# Mutating a minibinder against Olsenella acylphosphatase

We start with a 92-residue minibinder that lies against an acylphosphatase from Olsenella, mainly through its fourth helix.

The target: MFCFRRKDTESGDAPESLRRLRLRFRGEVQGVGFRWTSRIVADKTGCTGWVRNDSDGTVAMELQGTNDQISRWFGGLSSSYVRYPIDYRIDEKVEIDPVSDERGFEVRFC

The starting binder: MKSLKDFFSDEEIKEIYKSIGIDINTGKPVYSKQSKKLGKMFELVKDKKVFIKYLDEAAEEQEKEGKFKSFDEKIDFIRDMLAFKVIQYLNQ

The predicted pose of the binder on its target:
Amino acid sequence: MFCFRRKDTESGDAPESLRRLRLRFRGEVQGVGFRWTSRIVADKTGCTGWVRNDSDGTVAMELQGTNDQISRWFGGLSSSYVRYPIDYRIDEKVEIDPVSDERGFEVRFC
Amino acid sequence: MKSLKDFFSDEEIKEIYKSIGIDINTGKPVYSKQSKKLGKMFELVKDKKVFIKYLDEAAEEQEKEGKFKSFDEKIDFIRDMLAFKVIQYLNQ
Repeated sequence: MFCFRRKDTESGDAPESLRRLRLRFRGEVQGVGFRWTSRIVADKTGCTGWVRNDSDGTVAMELQGTNDQISRWFGGLSSSYVRYPIDYRIDEKVEIDPVSDERGFEVRFC
Repeated sequence: MKSLKDFFSDEEIKEIYKSIGIDINTGKPVYSKQSKKLGKMFELVKDKKVFIKYLDEAAEEQEKEGKFKSFDEKIDFIRDMLAFKVIQYLNQ
């Protein structure tokens, strides 16, 4: 009972609770501040990863965090575009292996 | 704070204004016939001086980044960074 419990509250197994998503956004996602908005929201929620504009007009991203952090990231992204709505869909959403000791969220240009 | 003229030629500045949907001579949107989202940010800010301030800041940030090889990449950065600054302004 105790052994796996992790105490999750404090010293836990935060690394084991991390999830990493590979995402691809399509639609009104370039030229609308999407990459930097994604970073601001990631920094606020504690998510890590990276984001990049691709030449096909899509945005590629890897987003890492706990379930709560990732949920808050999607909510924060949505609320960032209330005054200037953007239409997009997520063409790819695949769970991949987490990256250990990743810090911050990077805007990439290549 | 610097401005577009510190980083770009007059011809380049014309292209930047075109890419963001603003007539450089009048300062008005060029999207009025087209109902384009491109110019909606300009209308939402309602203060041309604020919009131009953010454009100048985006250009300065592009220069600080220093990694763009082509003018088209610089324009893409500036347009996207300008949009980011406007979005943050609208959300305050």

That helix runs past the target's G31–G33 loop, across the helix carrying R35 and W36, and on toward Y81 and Y84. The binder's second helix also reaches the loop, while its third meets target F109. Every structure and binding effect here is a computational prediction, with no experiment behind it. Each candidate is built from the best design so far and compared with it.

## D80→I + L90→M

Binder D80 packs against target G31 and W36, hydrogen-bonds to the backbone of V32 and G33, and forms a salt bridge with R35. Binder L90 rests on target R83 and bonds to it through its own backbone.

Together, the mutations are expected to reduce affinity sharply, and no reliable pose emerges. A branched, nonpolar isoleucine may fit poorly against the target's backbone, though we cannot separate its effect from methionine's.

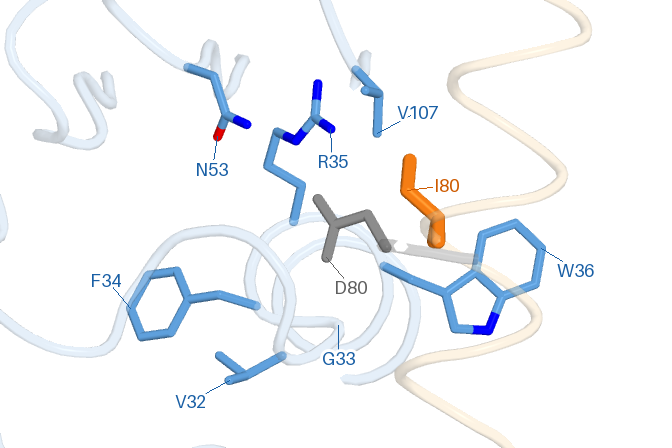
D80→I near target V32, G33, R35 and W36, with the old side chain in gray, the new one in orange and target residues in blue. Here and below, any dashes link polar atoms that lie close in one sampled model; the text counts only contacts that most of the models share.

## V50→E

V50, in the binder's third helix, has no lasting contact with the target.

We expect this candidate to reduce affinity greatly. Glutamate makes no lasting contact either, and binder D76 actually gains bonds to target R35 and N53. The contacts don't explain the loss; perhaps the charge disturbs the binder's own fold.

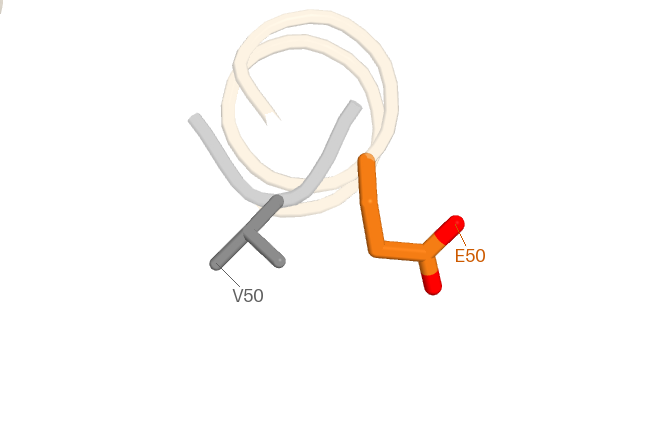
V50→E, with no target residue near enough to draw.

## K37→F + D80→I

Binder K37 forms a salt bridge with target E28 and hydrogen-bonds to Y84 and the backbone of P85. D80, as we saw, sits against the target's loop and R35.

The expected result is a large reduction in affinity, with no dependable pose. Both polar side chains become hydrophobic, and either change could be responsible, although isoleucine at 80 is common to both candidates without a clear pose.

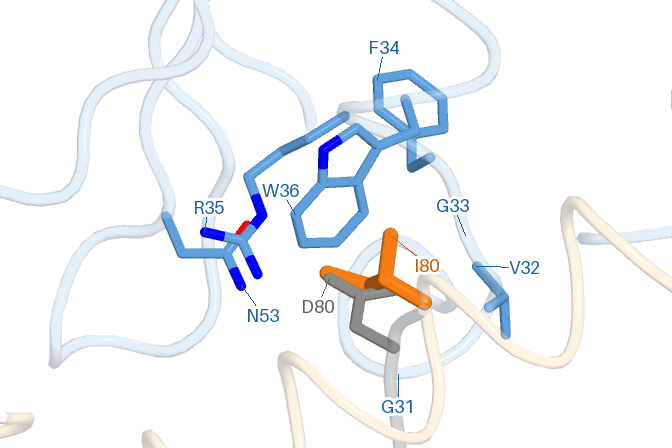
D80→I overlaid on the earlier pose, beside target G31 through W36.

## L44→Q + A83→K

Binder L44 only grazes target R83 and Y84, while binder A83 packs against target V32.

This pair is expected to reduce affinity severely, and the binder cannot be placed with confidence. A long, charged lysine may not fit where a methyl group meets the loop, but glutamine could also weaken the binder's internal packing.

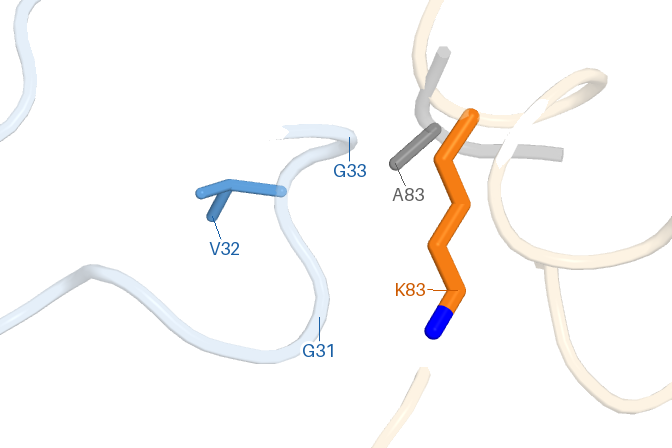
A83→K beside target G31, V32 and G33.

## I87→T

Binder I87 lies against the target tyrosines Y81 and Y84.

Threonine is expected to reduce affinity. It keeps Y81 but loses Y84, suggesting that a smaller, more polar side chain cannot cover this aromatic patch.

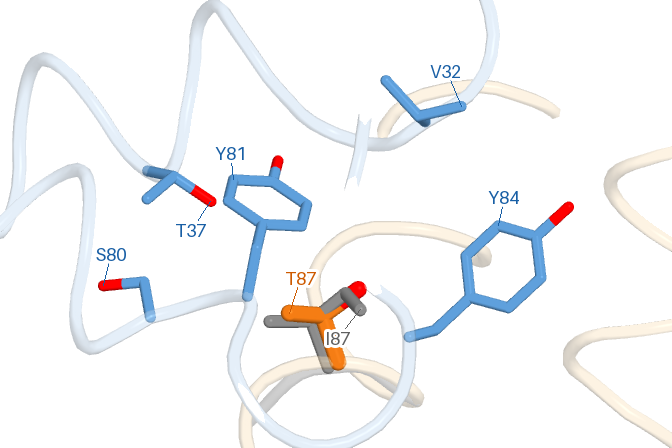
I87→T near target V32, Y81 and Y84.

## F84→L

Binder F84 spreads its ring over W36, T37 and I40 on the target helix.

Here we expect reduced affinity. Leucine still meets W36 and I40 but misses T37, and farther along, binder I87, L90 and N91 each lose some packing. A flat ring probably fills this site better than a branched chain.

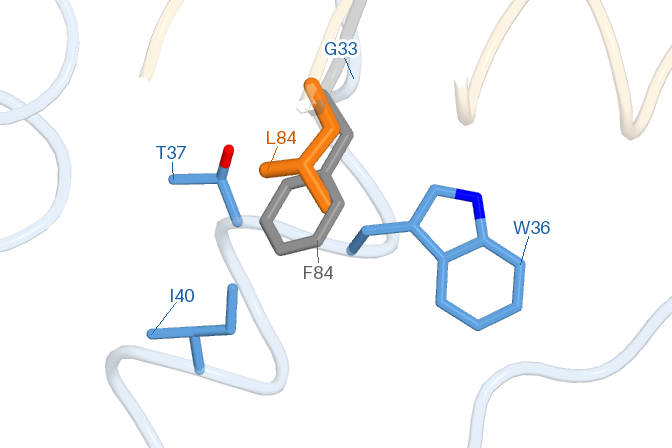
F84→L against target W36, T37 and I40.

## A83→G

We return to binder A83, whose methyl group touches target V32.

Removing it is expected to reduce affinity. Glycine merely brushes the loop, and binder D80 loses its bond to the V32 backbone. The methyl likely provides a snug fit, and glycine may also loosen the helix.

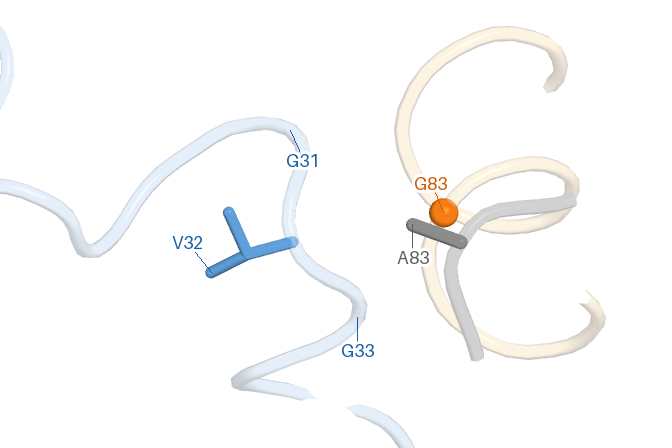
A83→G next to target G31, V32 and G33.

## F77→M

Binder F77 packs against target W36 and F109.

This mutation is expected to enhance affinity, giving us a new best design so far. Methionine keeps both partners and also reaches target V107, plausibly because a flexible chain follows the surface better than a rigid ring. Binder E65 gains packing on W36 and a salt bridge with target R39, and binder K37 now touches G31, while L90 lets go of R83. We carry M77 forward.

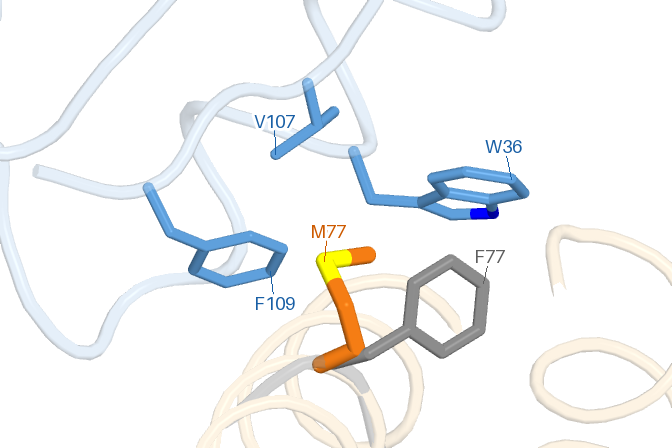
F77→M among target W36, V107 and F109.

## D80→Q + M81→F

In this design, binder D80 bonds to the backbone of target G33, R35 and W36 and keeps its salt bridge with R35. Binder M81 packs against W36.

Affinity is expected to fall steeply. Glutamine packs on G31 and W36 but makes none of aspartate's bonds, while phenylalanine still touches W36. The longer side chain at 80 may overshoot the backbone site, or the ring at 81 may crowd the tryptophan.

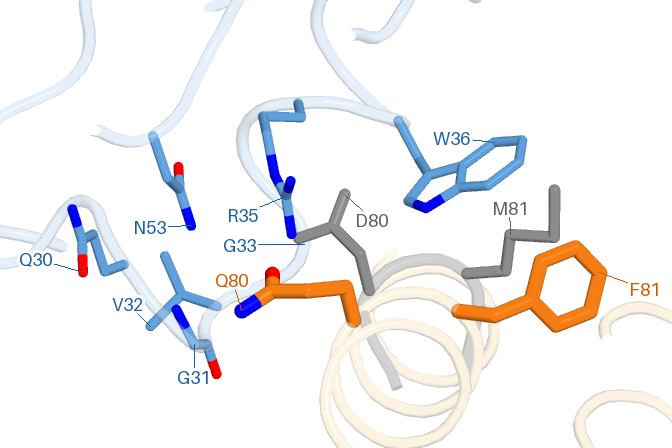
D80→Q + M81→F near target G31, G33, R35 and W36.

## A83→G, alongside M77

Binder A83 still packs against target V32, and glycine is now tried with M77 in place.

This time the expected reduction in affinity is large. Glycine again only skims the loop, and the recently gained packing of binder K37 on G31 and E65 on W36 disappears. That small methyl seems to help seat the whole binder.

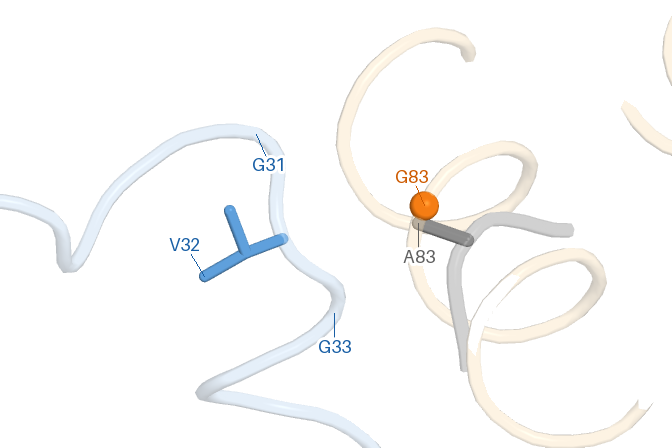
A83→G beside the target loop residues G31, V32 and G33.

## M81→L + F84→H

Binder M81 touches target W36, and binder F84 covers W36, T37 and I40.

The combination is expected to reduce affinity. Yet leucine keeps W36, histidine keeps the ring's partners and adds a hydrogen bond to T37, and binder N91 and Q92 gain bonds to target V82 and R83. The contacts offer no explanation, and this candidate cannot tell us which mutation is costly.

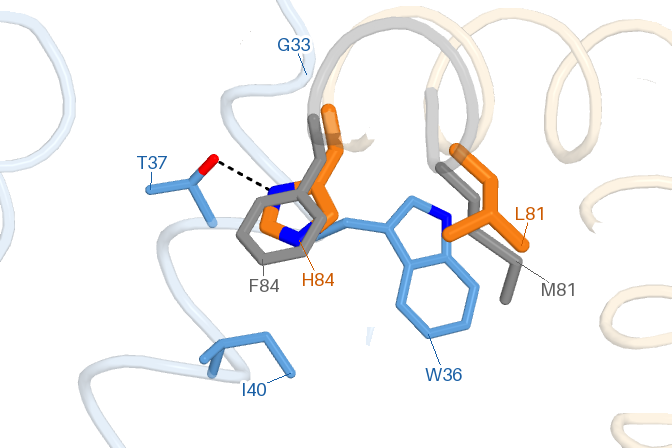
M81→L + F84→H against target W36, T37 and I40.

## E61→V + D76→L

Binder E61 lightly touches target W36. Binder D76 now forms a salt bridge with R35 and packs against F109.

We expect these mutations to reduce affinity substantially. Neither new residue holds a contact, the pose shifts, and binder M41 leaves target V32. Losing the charge beside R35 is a plausible cause, though valine may contribute.

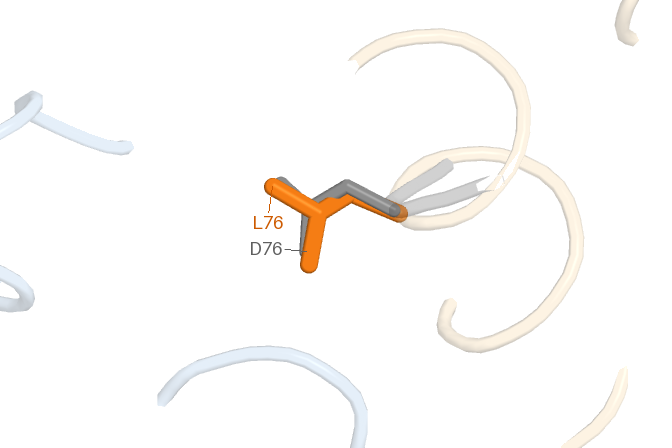
D76→L, with no target residue within drawing range.

## K37→E + D80→F

Binder K37 now bonds to the backbone of target Q30 and packs on G31, while D80 sits against the start of the target helix.

A major reduction in affinity is expected, and no trustworthy pose is found. Phenylalanine is probably too bulky for the site at 80, and reversing the charge at 37 may repel target E28. Either could be enough.

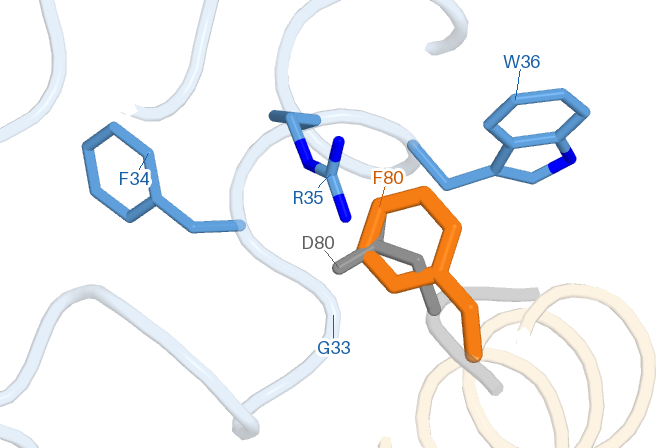
D80→F next to target G33, F34, R35 and W36.

## G39→A + F84→H

G39, in the binder's second helix, makes no steady target contact. Binder F84 lies over target W36, T37 and I40.

This candidate is expected to enhance affinity, and both mutations join the best design so far. Histidine preserves the ring packing and hydrogen-bonds to T37. Binder Q88 and N91 gain bonds to the backbone of target S80 and V82, although M41 and L44 lose some packing. Alanine remains off the interface but may stiffen its helix. Neither mutation is tested alone, so the credit belongs to the pair.

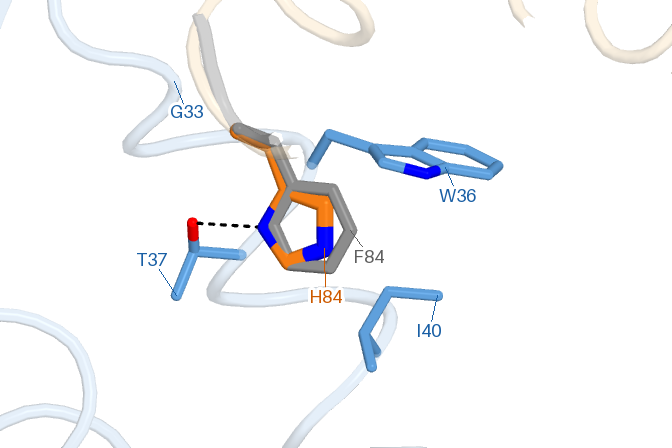
F84→H against target W36, T37 and I40.

## D72→E + M81→L

Binder D72 has no persistent target contact, and binder M81 rests on target W36.

Conservative as they look, these mutations are expected to reduce affinity greatly. Glutamate stays clear of the target and leucine still touches W36, so the contacts leave the drop unexplained. Leucine's branching may fit less well, a suspicion the earlier M81→L candidate also raises.

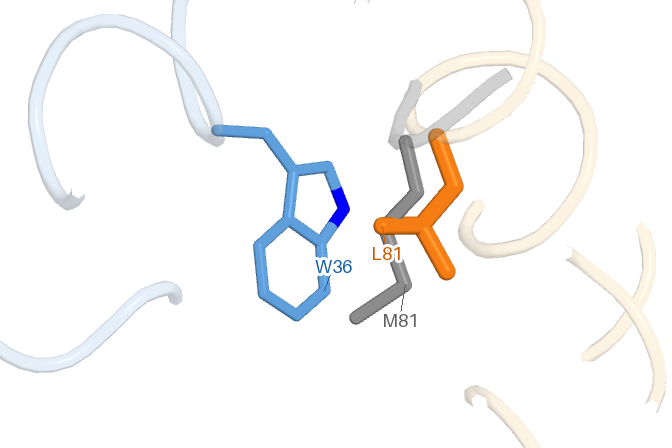
M81→L beside target W36.

## D80→S

Binder D80 still bonds to the backbone of target G33, R35 and W36 and pairs with the charge of R35.

Serine is expected to leave affinity essentially unchanged, and we keep aspartate. Only the bond to the W36 backbone survives, so this salt bridge appears dispensable here. Taken with the isoleucine, glutamine and phenylalanine candidates, this suggests that being small and polar matters more than being charged.

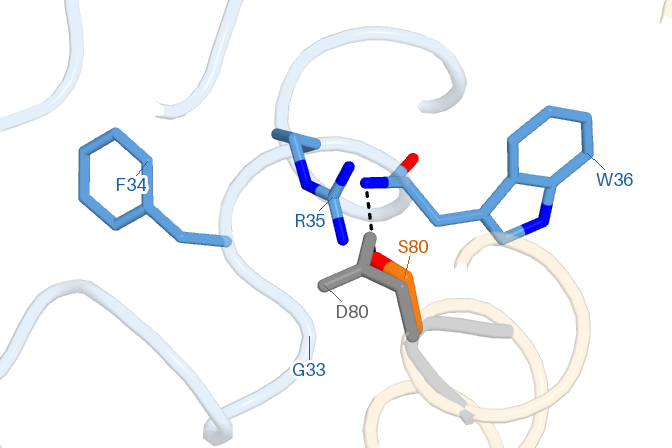
D80→S near target G33, R35 and W36.

## Q62→E + M81→L

Binder Q62 does not steadily touch the target, while binder M81 packs on target W36.

For this pair, we expect a steep reduction in affinity. Glutamate finds no partner and leucine keeps W36, but binder F68 and D76 both lose target F109. Every candidate containing L81 is predicted to bind more weakly, which points toward leucine without isolating it.

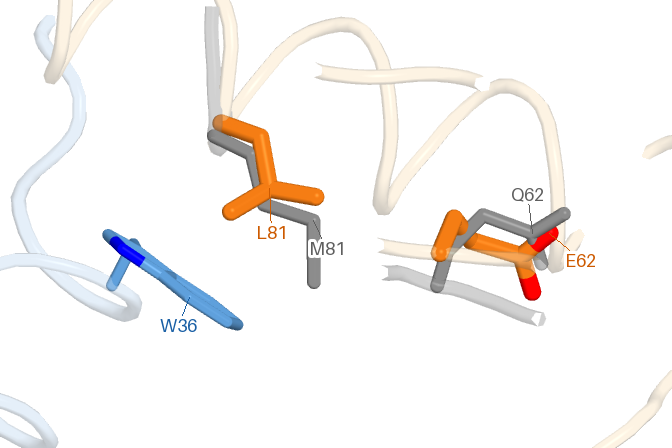
Q62→E + M81→L, with target W36 drawn.

## The resulting design

The best design overall carries G39→A + F77→M + F84→H. It has a confidently modelled interface and is expected to enhance affinity over the start.

Its sequence: MKSLKDFFSDEEIKEIYKSIGIDINTGKPVYSKQSKKLAKMFELVKDKKVFIKYLDEAAEEQEKEGKFKSFDEKIDMIRDMLAHKVIQYLNQ

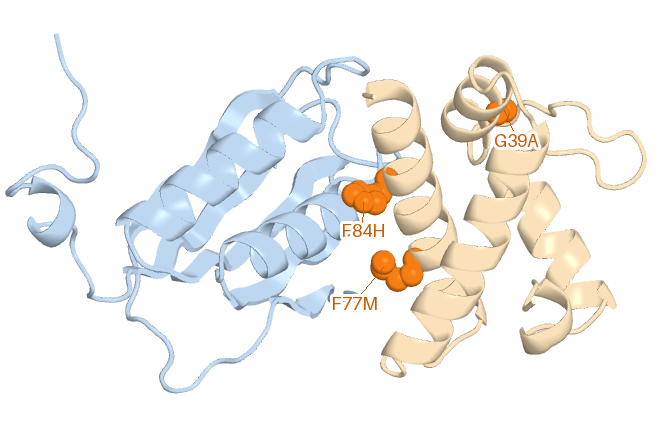
The whole complex, with the target in pale blue, the binder in pale orange and the side chains changed from the start as orange spheres.

## What this target wants

The predictions favor a helix that wraps target W36 in closely fitted side chains. On the binder, that means flexible methionine at 77, reaching V107 and F109, and probably methionine at 81. At 84 they favor a flat ring over W36, T37 and I40, with histidine bonding to T37 in the design that also has A39.

Against the target's backbone, they favor a small polar residue at 80, either aspartate or serine, and alanine at 83 beside V32. Hydrophobic isoleucine at 87 covers Y81 and Y84. Around the edges, the favored design keeps acidic D76 and E65 facing target R35 and R39, and K37 by the loop, though none of these is tested alone.

The predictions argue against glycine at 83, leucine at 84, threonine at 87 and glutamate at 50, even though that last position is off the interface. Larger residues at 80 or 83 and leucine at 81 also look unfavorable, on evidence that comes only from paired mutations.